# A nanobody against a Streptomyces YunG family protein

A tryptophan on a strand of this YunG family protein from Streptomyces lay at the heart of the site, among hydrophobic side chains, acidic residues and a loop bearing an arginine. The binder was a nanobody, with residues numbered sequentially along the chain. Structures and outcomes were computed rather than measured, with each sequence change judged from a prediction of the interface.

Target: MIPWNLPDIDTGLRASWAADTCSPDDLARCSWQPSNPAWGHCDITALIVNDIFGGDLMVGEVHCGGEQQGFHWWNRLPSGVELDLTREQFQDGQTVTAARVVERPPGPLPRGWEEYLLLRERVIKNLGYLPGPAVRPSRDRRSTAGSDHHGPR

Starting nanobody: QVQLVESGGGLVQAGGSLRLSCAASGRTSSIYNMGWFRQAPGKEREFVAVVELRFGVTDYAHSVKGRFTISRDNAKNTVYLQMNSLKPEDTAVYYCAVSRSSDPRKNYDYWGQGTQVTVSS

Each variant was made from, and compared with, the best design so far, called the incumbent.

## CDR1, CDR2 and the target's arginine loop

The first variant combined R54I and D59S in CDR2. Binder R54 had formed a salt bridge with target D43 and rested against P110 and R111, while binder D59 lay on target F71, near the like-charged E61. Predicted affinity fell. No reliable pose emerged, and although burying isoleucine among charged groups may have been costly, neither swap could be blamed alone.

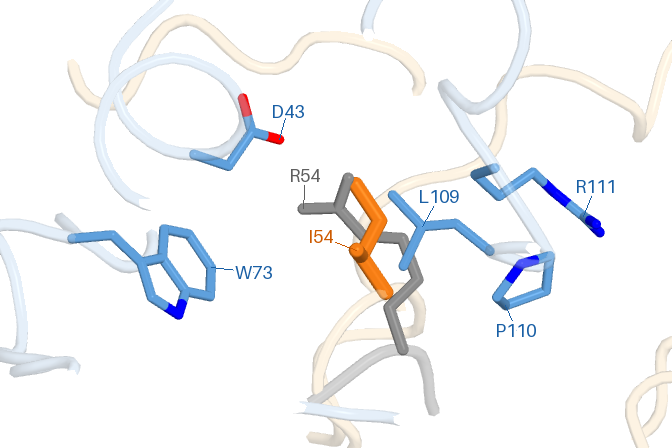
R54I near target D43, W73 and R111, with the old side chain gray, the new one orange and target residues blue. Each close-up shows one of several predicted models, with close polar atoms joined by dashes; some don't hold up in repeat predictions, and the text doesn't count them.

Y32E replaced a CDR1 tyrosine that lay against target D25 and R111. The swap was predicted to be tolerated, without gain. In a shifted pose, the glutamate formed a salt bridge with R111 but sat near D25, and binder R54 also approached R111. Attraction and repulsion may have roughly cancelled.

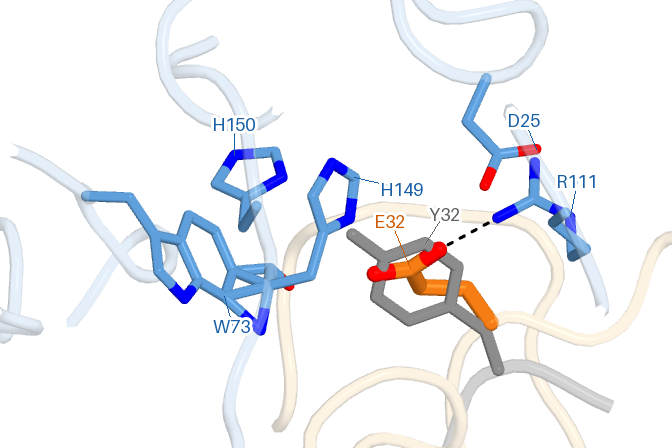
Y32E with target D25, W73 and R111.

R100T changed a CDR3 arginine that only grazed target D25 and R111. Predicted affinity stayed about level. The threonine made a hydrogen bond to R111 through its backbone, which needs no particular side chain, so this position probably contributed little.

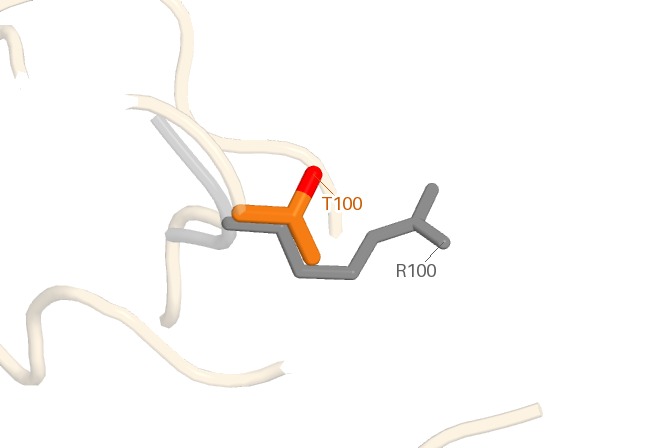
R100T in the binder, with no target residue close enough to be drawn.

R54L altered only the arginine that bridged to target D43 and touched P110 and R111. This variant was expected to be a weaker binder, and it had no dependable pose. Leucine can neither pair with a charge nor make side-chain hydrogen bonds, which suggested that this spot needed some polar capacity.

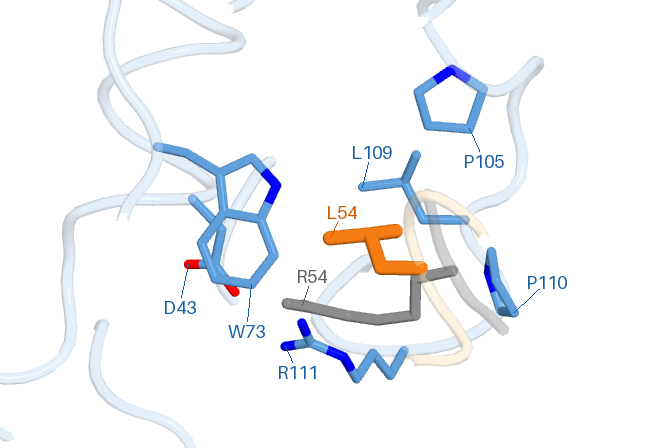
R54L among target D43, W73, L109, P110 and R111.

S30G removed the side chain of a CDR1 serine whose backbone was hydrogen-bonded to target R111. The swap was predicted to be damaging, and the complex could not be modelled with confidence. Glycine retains the backbone groups, so its extra flexibility may have unsettled the loop.

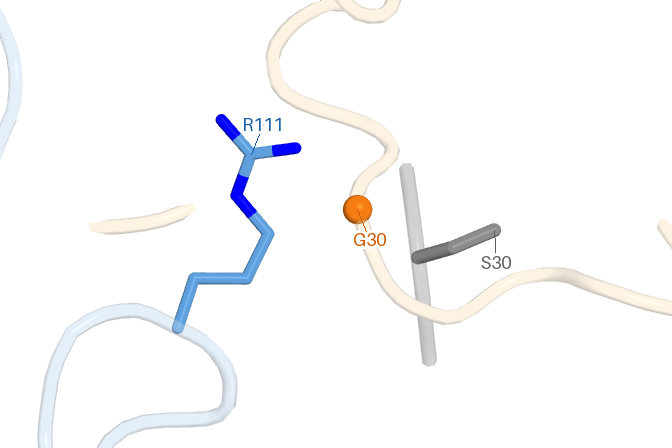
S30G beside target R111.

S29G and R54W came together. Binder S29 had only brushed target P110 and R111, whereas R54 leaned on both and paired with D43. Predicted affinity fell sharply, leaving no trustworthy pose. A bulky ring in a polar spot or a looser CDR1 could have been responsible.

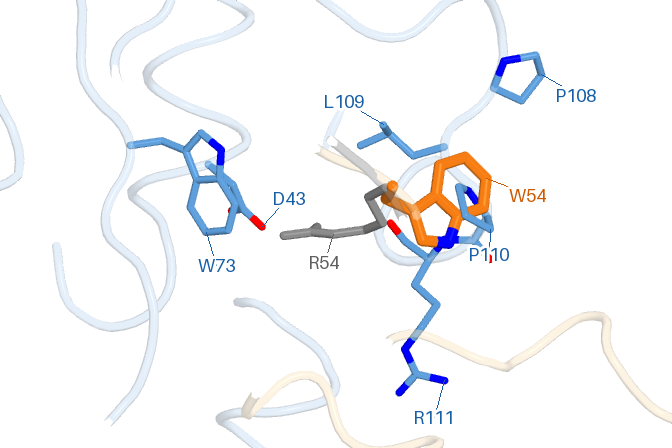
R54W near target D43, W73, P110 and R111, with the variant laid onto the earlier design's pose.

Y32R put a positive charge in place of the tyrosine lying against target D25 and R111. It was expected to hurt badly. No convincing pose was found, but any attraction to D25 may have been outweighed by bringing a long cationic side chain near R111.

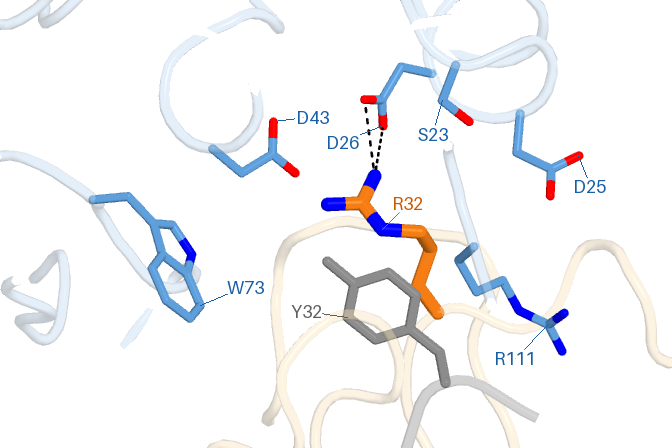
Y32R with target D25, D26, D43 and R111.

## The hydrophobic patch around W73

F55Y was paired with S102Y. Binder F55 had nestled among target D43, L47, L57, W73 and P105, while binder S102, in CDR3, scarcely reached G70. The pair was predicted to be damaging. With an uncertain pose, the effect of the added hydroxyl at 55 could not be separated from that of the new ring at 102.

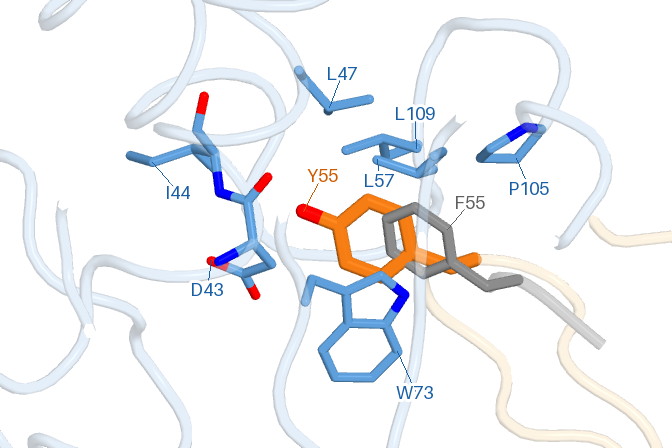
F55Y surrounded by target D43, L47, L57, W73 and P105.

V57L lengthened a binder valine that sat on target V59 and F71. The result was expected to be a much weaker binder, and it lacked a credible pose. Both residues are hydrophobic, so shape was the likely issue: the compact valine may have fitted where leucine could not.

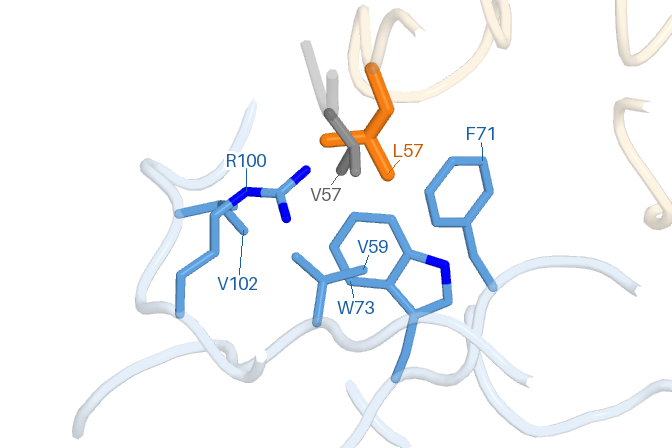
V57L against target V59, F71 and W73.

## Between target D25 and R111

Y32I exchanged the tyrosine touching target D25 and R111 for a smaller, branched side chain. Predicted affinity rose greatly, and this variant became the incumbent. Isoleucine touched the same residues, but the pose shifted. Binder R54 gained a salt bridge to D25, while like charges drew together: binder R54 with R111, and binder E52 with D25. Binder S30 lost its bond to R111, and P104 left target G70. These mixed changes did not explain the gain, though a compact, neutral residue may have let the nanobody seat better.

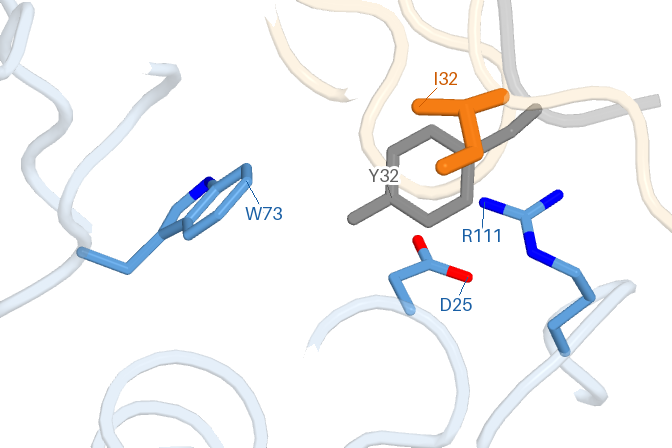
Y32I with target D25, W73 and R111.

R54N replaced the arginine that now bridged to target D25 and D43 and pressed against P110 and the like-charged R111. The swap was predicted to be advantageous and was carried forward. Asparagine lay against target L109 and R111, hydrogen-bonding to both the backbone and side chain of R111, and binder E52 no longer crowded D25. The salt bridges were thus dispensable in this pose. A neutral amide probably helped by removing repulsion while offering hydrogen bonds that leucine could not.

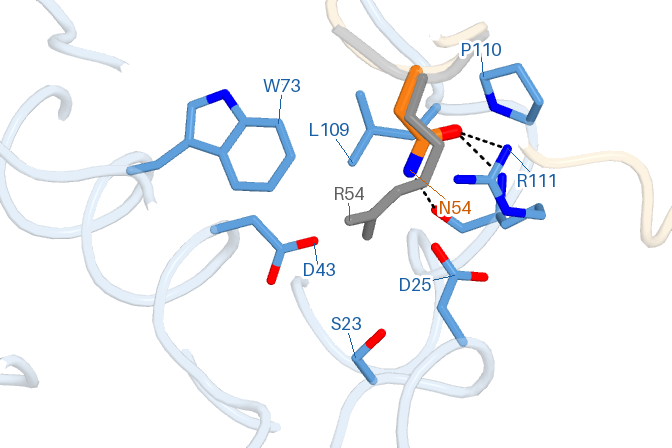
R54N among target D25, D43, L109 and R111.

## The strand edge and CDR3

T58L and K106L were made together. The backbone of binder T58 had bonded to target R100, and binder K106 formed a salt bridge with target E67. Predicted affinity dropped steeply. L58 kept the backbone bond, but the pose shifted and L106 moved to target R29 and C30. Despite new contacts elsewhere, binder I32 left D25, E52 lost a salt bridge to R111, and N54 lost its bond to that side chain. Losing the charge at 106 may have released an anchor, though neither swap was tried alone.

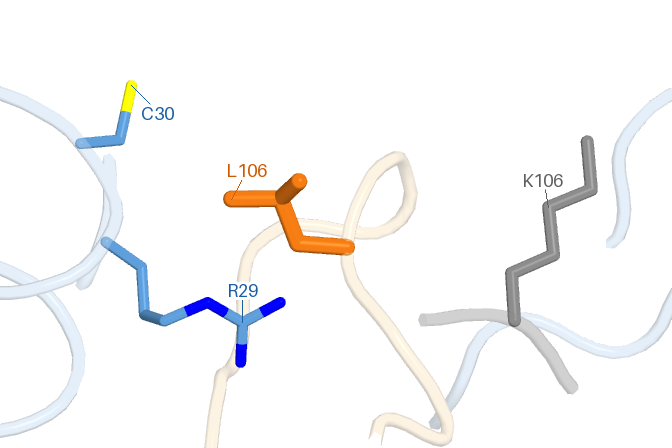
K106L near target R29 and C30, with the old binder laid onto the new pose.

K106R substituted another cation for the lysine paired with target E67. It was expected neither to help nor to hurt. The arginine rested on E67 without a salt bridge, suggesting that a nearby positive charge sufficed. The incumbent kept its lysine.

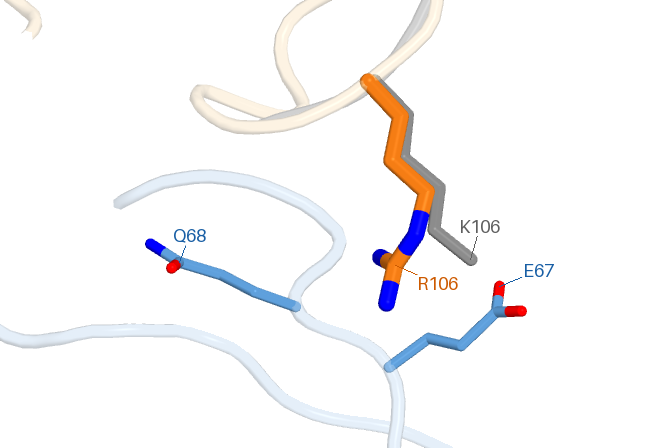
K106R beside target E67 and Q68.

N54I was combined with S102G. Binder N54 had touched target L109 and hydrogen-bonded to R111, and binder S102 now bonded to the backbone of target Q69. The combination was predicted to be severely damaging, with no reliable pose. Both swaps removed hydrogen-bonding side chains, so either could have contributed, although the result matched the earlier setbacks with nonpolar residues at 54.

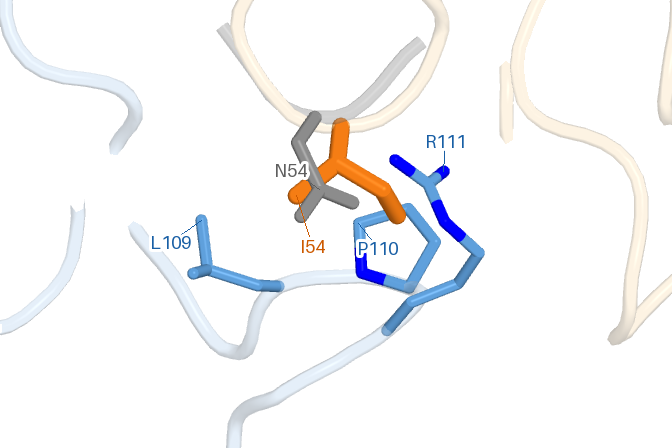
N54I near target L109, P110 and R111, with the variant laid onto the earlier design's pose.

## The acidic rim of the site

F55Y returned, this time with D59Q. Binder F55 had contacted target D43, L47, L57, W73, P105 and L109, while binder D59 sat near the like-charged E61. This variant was expected to be a stronger binder and became the incumbent. Y55 kept that packing, apart from L47, and hydrogen-bonded to D43. Q59 bonded to target E61 and Q68 and lay on F71. Both plausibly supplied partners for acidic groups, but the credit could not be divided. The earlier loss with F55Y may have reflected its companion swap or the different background.

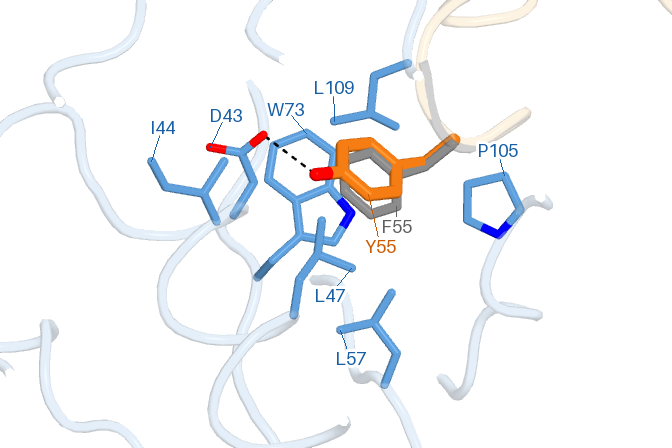
F55Y with target D43, L57, W73, P105 and L109.

T58G and S102H changed the binder threonine whose backbone bonded to target R100 and the serine bonded to the backbone of target Q69. Predicted affinity was essentially unchanged, so the incumbent stayed. G58 preserved the backbone bond, while H102 touched target D25 and R29 and hydrogen-bonded to D26. One polar contact may simply have replaced another.

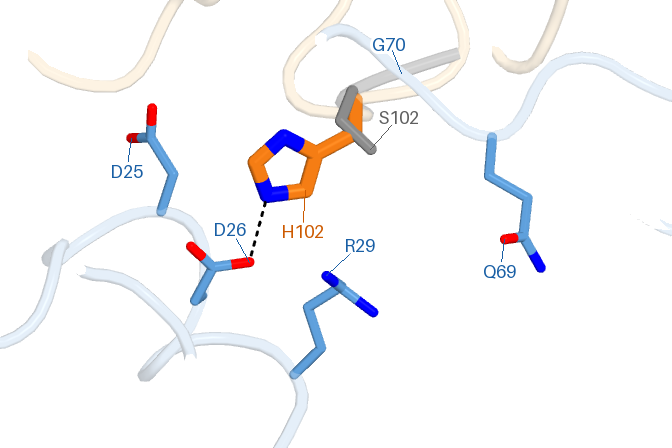
S102H with target D25, D26, R29 and Q69.

## What the target wants from a binder

The best design carried Y32I, R54N, F55Y and D59Q. It had a confidently modelled interface and was expected to be a much stronger binder than the starting nanobody.

Final nanobody: QVQLVESGGGLVQAGGSLRLSCAASGRTSSIINMGWFRQAPGKEREFVAVVELNYGVTQYAHSVKGRFTISRDNAKNTVYLQMNSLKPEDTAVYYCAVSRSSDPRKNYDYWGQGTQVTVSS

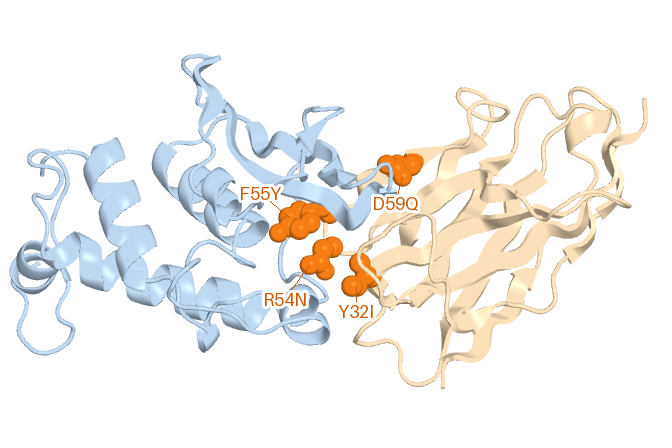
The final complex, with the target pale blue, the binder pale orange and side chains that differ from the start as orange spheres.

The predictions favored neutral side chains at two binder positions around target R111: a compact hydrophobe at 32 and a small hydrogen-bonding amide at 54. Binder E52 supplied the countercharge to R111 while resting on target F71 and W73.

On the hydrophobic patch, they favored an aromatic ring at binder 55 against target W73, and valine at binder 57 against target V59 and F71. Tyrosine at 55 and glutamine at 59 were favored as a pair, reaching target D43 and E61. In CDR3, P104 lay on target Q68 and F71, and either lysine or arginine at 106 suited target E67. Binder 58 made its contact through the backbone.

The predictions argued against arginine at binder 32, hydrophobic residues at 54, leucine at 57 and, in the starting design, glycine at 30. Removing the charge at 106 was also suspect, though it was only tried alongside another swap.